Interviewer: The target is the sugar phosphatase YidA: MSIPNPSSEYALAAIDIDETLLGPDHKIGRENRRAIERLQSLGCRVVLASGRRHDNMLPYYSELGLDDFVVSSQGARVQHSSTGEVLHRAEIDPASAAELTAEGLARGFAVMHWSGDRVFAQSPSKWIDAYEELTDDPVAFVDLRTLADRPAEKVVWLGDPTLVAATRPEMHDRLTGRFLVTITEHWSLEFNDPKANKRDGVAALARRLGICREAVLAFGDGNNDADLLKWAGMGVAMPHGRPSAHAAARLIAPSGDPESAMARGVATVLRRLEGVMVP

The starting design is a 73-residue minibinder: MTYEEKRKAAYDLMADYFKEEIGMSDEDVKKLMKYMKDMRGGDDEIVAKARKETWEEIAKEFPQYADKLKKIF

Co-folded model of the target and the binder:
């Protein structure tokens, strides 16, 4: 009989950064750091999965001593932290990105083009200011037509919330089967390749490593974690997480201080593995 | 600086919109803003269902603004 060994039951852990790894002070809590060390000591690879751009995630890899793939840009890119190897890239093709850019500008939206390691926009606006303050991610202003030969990790239309809301169903219907159309802030309409999501990014990594879905452990709190949590062999939602994350996860980490919620989830998973191993 | 403090510009942008365009009081805006994370997302079945249920809660709590809010949500 093949009974899973607790030290080898989960071979890969994918952990969200904001509101999961990080506490309210935007720091990695001591207990969460120790939980990651515990997983690694048991032979589990630990990677982070976030909506942040690749470079913005590297300081956390350095702080945690991780040297592995990074699941960035909501899963649009899976790239190794030190070697730079890219194993997954879900991008909008140059022609489609150019068409979306031109249409967004023609409709009166501010437009962002996420290309390479930069975010580009046509001209300043209050929508771009709000983006920069929200994310601490500076935007470069260029004539976006000069990017026509470049693929985009995403294209974003920014504008009046009523216009954004009215536009989404139209664009969703037109682009179904080709691109995802998502409201990320109510003044922000985002276009992505269908495989630009945390589930598909982590799945691509697991497949590359020969790790089956059942051996994947995932931690998250938000709407953008729900698919990953449902797909993983063990999805763990934070107690402060959104209803979608709670519905998707197999487990909700025990209540307590938000800064150690992920660590309490790890402890619960490990205790359950010990219980399964007891005949 | 807290994550919520970093989100201040995005919060103010939407809070001002609800006050000026929808006509909501400061107190009602504070209540509505608590739902905003739940109204995000795309086409994932679980997320879309949760978003629909959240809209039903918003419409119940703010019946006087529901018609205007539906144009956004």
């Amino acid at each position: 009989m093949s009974i899973p060994n607790p030290s080898s039951e989960y071979a890969l852990a994918a952990i969200d950064i904001d509101e999961t790894l990080l506490g309210p002070d935007h720091k990695i809590g001591r207990e969460n750091r120790r939980a990651i060390e515990r997983l690694q000591s048991l032979g589990c690879r630990v990677v982070l999965a976030s909506g942040r751009r690749h470079d913005n995630m590297l300081p956390y890899y350095s702080e945690l001593g991780l040297d592995d793939f990074v699941v960035s840009s909501q899963g649009a890119r899976v790239q190794h932290s030190s070697t730079g190897e890219v194993l997954h890239r879900a991008e909008i093709d140059p022609a489609s990105a150019a068409e979306l850019t031109a249409e967004g500008l023609a409709r009166g939206f501010a437009v962002m083009h996420w290309s390479g390691d930069r975010v580009f926009a046509q001209s300043p606006s209050k929508w771009i200011d709000a983006y920069e303050e929200l994310t601490d991610d500076p935007v470069a202003f260029v004539d976006l037509r000069t990017l026509a030969d470049r693929p985009a990790e995403k294209v974003v239309w920014l504008g009046d919330p009523t216009l954004v809301a009215a536009t989404r169903p139209e664009m969703h219907d037109r682009l179904t089967g080709r691109f995802l159309v998502t409201i990320t802030e109510h003044w922000s309409l985002e276009f992505n390749d269908p495989k630009a999501n945390k589930r598909d990014g982590v799945a691509a990594l697991a497949r590359r490593l020969g790790i089956c879905r059942e051996a994947v452990l995932a931690f998250g709190d938000g709407n953008n974690d729900a698919d990953l949590l449902k797909w993983a062999g063990m999805g763990v939602a934070m107690p402060h997480g959104r209803p979608s994350a709670h519905a998707a996860a197999r487990l909700i980490a025990p209540s307590g201080d938000p800064e150690s919620a992920m660590a309490r989830g790890v402890a619960t998973v490990l205790r359950r593995l010990e219980g399964v191993m007891v005949p | 600086m807290t994550y919520e403090e970093k989100r201040k510009a995005a919060y103010d942008l939407m809070a001002d919109y609800f006050k000026e365009e929808i006509g909501m009081s400061d107190e009602d805006v504070k209540k509505l803003m608590k739902y905003m994370k739940d109204m995000r997302g795309g086409d994932d079945e679980i997320v879309a269902k949760a978003r629909k249920e959240t809209w039903e809660e918003i419409a119940k709590e703010f019946p006087q603004y529901a018609d205007k809010l539906k144009k956004i949500f």

Where do they meet?

Designer: The binder's first helix lies along target W127, L134, P161 and W187. A binder loop meets the target strand around I183, and the third helix sits near target S244. All structures and binding outcomes here come from computation, not measurement.

Interviewer: Is binding worse or better with R40H and I72T?

Designer: Worse, by prediction. Binder R40 forms a salt bridge with target E185 and hydrogen-bonds to the T184 backbone, while binder I72 rests on target P161. The mutant has no reliable pose. Histidine lacks arginine's reach and dependable charge, but either edit could be responsible.

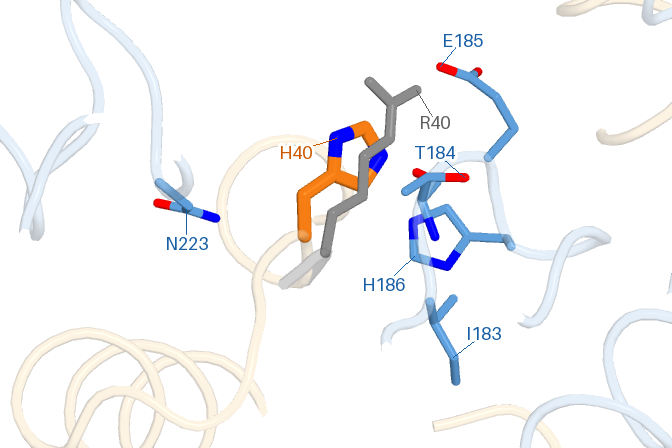
R40H near target T184 and E185, with the old side chain gray, the new one orange and target residues blue. Only one of the repeated predictions is pictured each time, with dashes for its possible hydrogen bonds; the description keeps to bonds found in a majority of the models.

Interviewer: How does Y17T stack up against the best design so far?

Designer: Behind it in predicted binding. This first-helix tyrosine lies against target P161 and hydrogen-bonds to T162. Threonine is probably too short to do either, and the pose becomes uncertain.

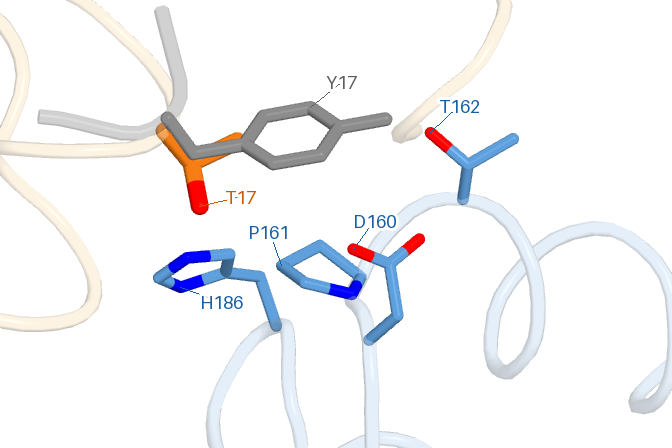
Y17T near target D160, P161 and T162.

Interviewer: Does M36A retain, exceed or fall short of the current binding?

Designer: It is predicted to exceed it, so we keep it. In the second helix, methionine's packing against target H186 gives way to a backbone hydrogen bond with that residue, although binder K37 loses one to target N223. The smaller side chain may let the backbone approach.

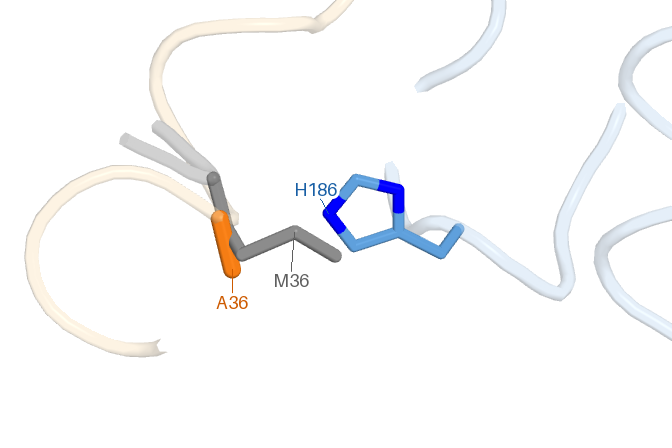
M36A beside target H186.

Interviewer: How is binding affected by A10F with R40K?

Designer: Very negatively, in the model, with no dependable pose. Binder A10 nestles against target L134 and W187, where phenylalanine may not fit. Lysine keeps R40's charge but offers fewer hydrogen bonds. I can't separate the two effects.

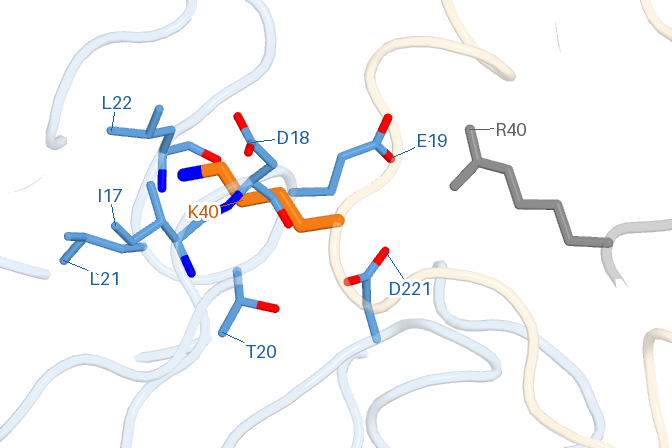
R40K overlaid on the earlier pose, with target D18, E19 and D221.

Interviewer: Should I worry about E4S with E53Y, or welcome them?

Designer: Worry: predicted binding is far worse, and placement is uncertain. Yet binder E4 only grazes target P24, D25 and H26, and E53, in the third helix, has no lasting contact. The contacts don't explain this result.

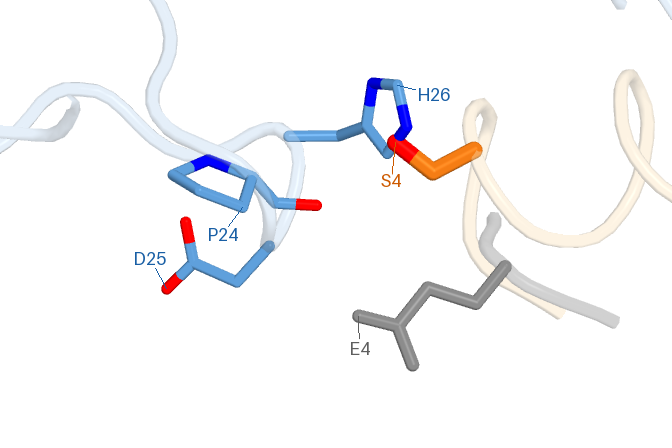
E4S overlaid on the earlier pose, with target P24, D25 and H26.

Interviewer: What would you expect D38K with R40M to do to binding?

Designer: Probably weaken it. Binder D38 pairs with target R242, and R40 with target E185. Lysine puts like charges together and methionine is neutral, so neither salt bridge could survive. No convincing pose emerges.

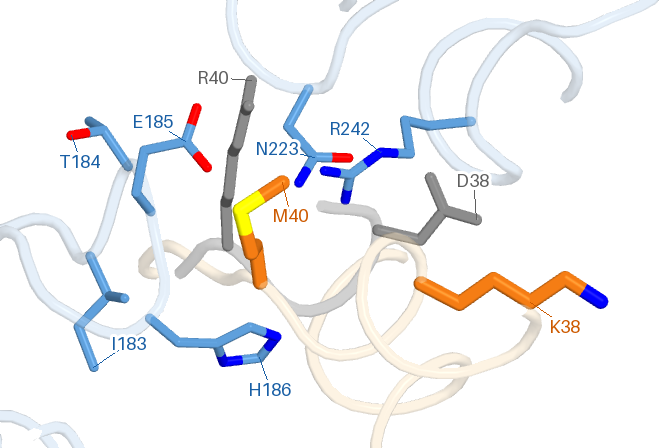
D38K and R40M near target E185, N223 and R242.

Interviewer: Is binding better or worse with R7Y and R51I?

Designer: Far worse, as computed, without a trustworthy pose. Binder R7 touches target H26, while binder R51 sits near the like-charged target R168. Any relief from removing that repulsion seems outweighed, though I can't say which edit does the damage.

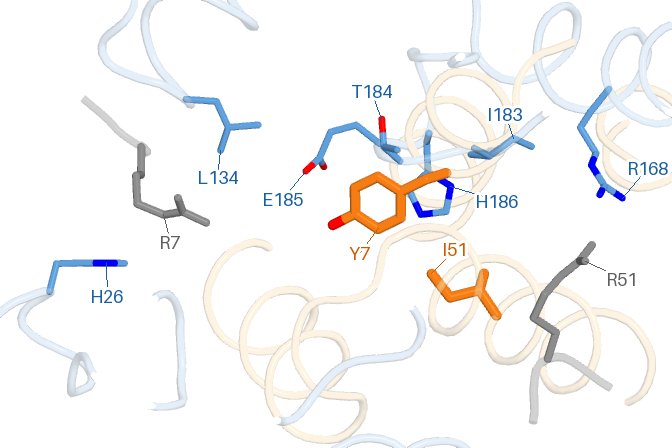
R7Y and R51I overlaid on the earlier pose, with target H26, L134 and R168.

Interviewer: How does the L13Y, G42M mutant compare with the best design so far?

Designer: Far behind, by prediction, with no settled pose. Binder L13 packs against target K126, W127 and W187, and loop residue G42 skims target R168, V181 and T182. Both edits add bulk, which might crowd the interface or restrict the loop.

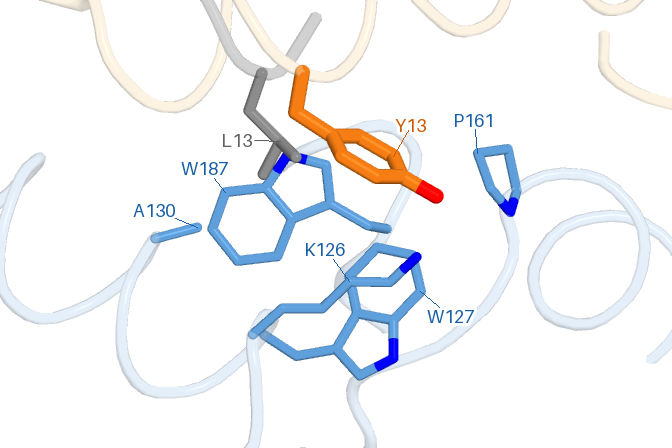
L13Y near target K126, W127 and W187.

Interviewer: Does Y17F keep, surpass or fall short of the current binding?

Designer: It falls far short in the prediction. Binder Y17 now hydrogen-bonds to target D160 and T162. Phenylalanine removes only the hydroxyl, yet the pose becomes unreliable. Together with Y17T, this suggests the site needs a hydroxyl held out at a ring's length.

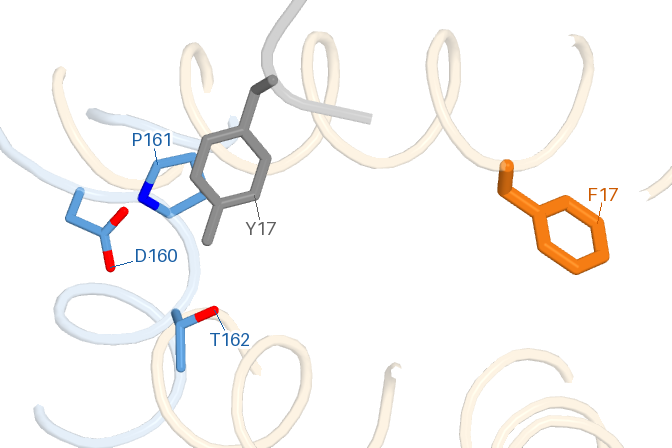
Y17F overlaid on the earlier pose, with target D160, P161 and T162.

Interviewer: What is the effect of Y3R with D44N?

Designer: Strongly positive for predicted binding, so both join M36A. Binder R3 keeps tyrosine's contact with target H26 and adds a salt bridge to D18, despite the nearby positive R52. In the loop, N44 replaces repulsion from target D227 with a hydrogen bond. Both plausibly suit these acidic patches, even though binder R40 loses its bond to target N223.

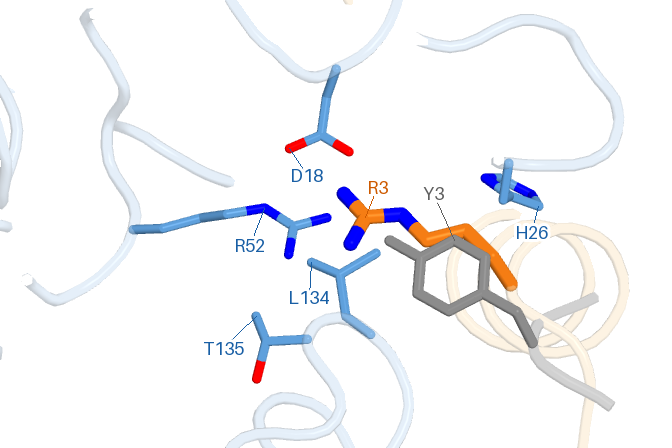
Y3R near target D18, H26 and R52.

Interviewer: Is M14H cause for concern or for hope?

Designer: Concern, as modelled binding drops sharply. This first-helix methionine packs against target P161, H186 and W187. Histidine gains a hydrogen bond to E185 but keeps only W187 of those three, and binder Y17 loses target D160. Flexible, nonpolar packing seems worth more here than the new bond.

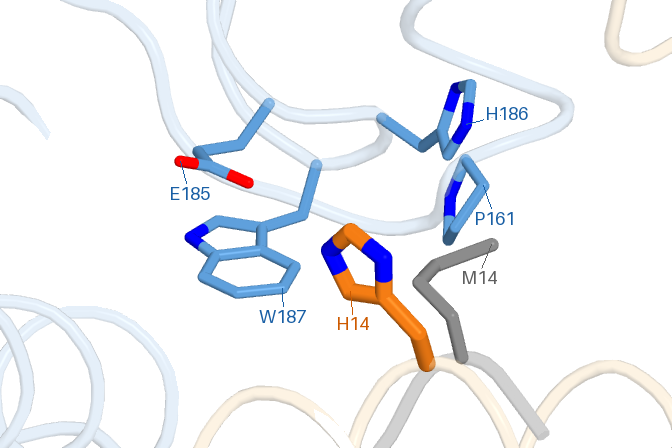
M14H among target P161, E185, H186 and W187.

Interviewer: What would you expect from D38K with R40M on this newer design?

Designer: Probably much weaker binding. Binder K38 loses target R242 and P243. M40 still lies along target I183 through H186, but without the E185 salt bridge or T184 hydrogen bond. Binder G41 also loses its backbone bond to target I183. Packing alone apparently can't replace these polar links.

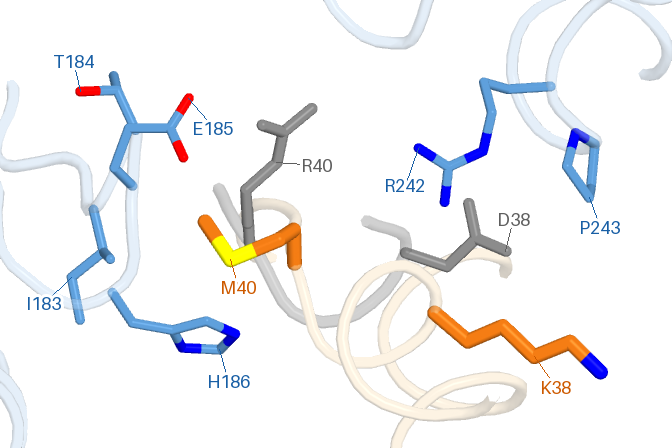
D38K and R40M near target T184, E185, R242 and P243.

Interviewer: Is binding worse or better with D43Q and F73R?

Designer: Much worse in the model, which finds no firm pose. Loop residue D43 pairs with target R168 and hydrogen-bonds to H172, while the binder's terminal F73 rests on target H186. Losing either the negative charge or the aromatic ring could matter.

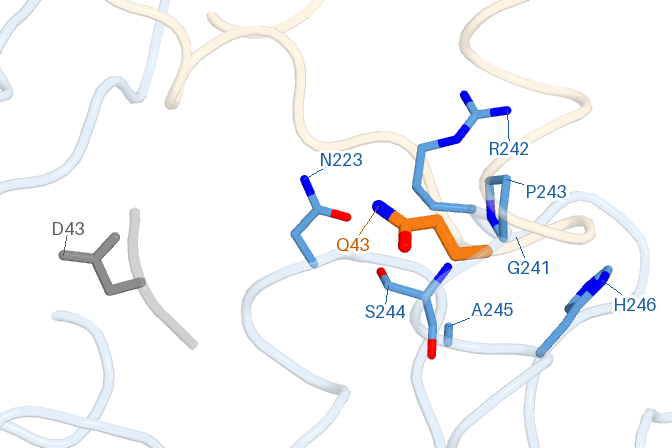
D43Q overlaid on the earlier pose, with target N223, R242 and S244.

Interviewer: Where does R3N stand against the best design so far?

Designer: Far behind in predicted binding, with its pose in doubt. Short, neutral asparagine can't form the salt bridge to target D18, and may also miss H26, which both arginine and tyrosine reach.

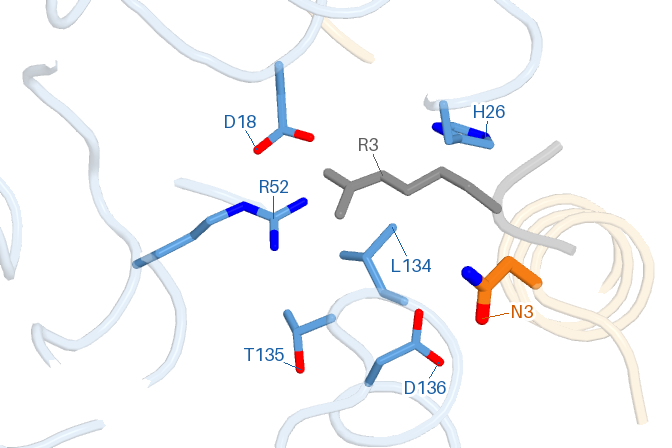
R3N near target D18, H26 and R52.

Interviewer: Do R7H and L13I together retain, exceed or fall short of the current binding?

Designer: They exceed it, by prediction, and both stay. Binder residue 7 trades a salt bridge with target E19 for packing on L134 and a hydrogen bond to its backbone. Binder R3 takes over E19, and binder A9 gains contacts with target A130 and E133. I13 touches target W127 and W187, as leucine does. The helix may sit better, but neither edit can be credited alone.

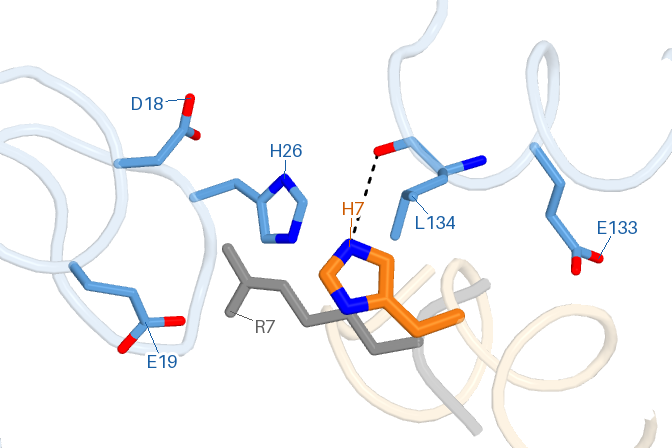
R7H near target E19, H26, E133 and L134.

Interviewer: Which design is best overall?

Designer: That one, carrying Y3R, R7H, L13I, M36A and D44N. Its modelled interface is confident, and its predicted binding far exceeds the starting design's: MTREEKHKAAYDIMADYFKEEIGMSDEDVKKLMKYAKDMRGGDNEIVAKARKETWEEIAKEFPQYADKLKKIF

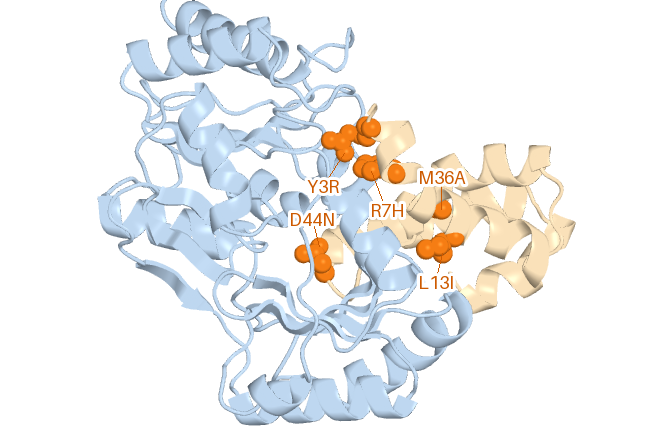
The final complex, with the target pale blue, the binder pale orange and changed side chains as orange spheres.

Interviewer: What does this target want from a binder?

Designer: The predictions favor aliphatic side chains at binder positions 13 and 14 against target W187, tyrosine at 17 reaching T162, and a small residue at 36 beside H186. They favor complementary charges: binder R3 with target E19, D38 with R242, R40 with E185, and D43 with R168. Binder H7 and N44 supply hydrogen bonds to target L134 and D227.

They disfavor losing the tyrosine hydroxyl, histidine at 14 and asparagine at 3. On evidence from paired edits only, they also discourage replacing D38, R40 or D43, or adding bulk at 10, 13 or 42.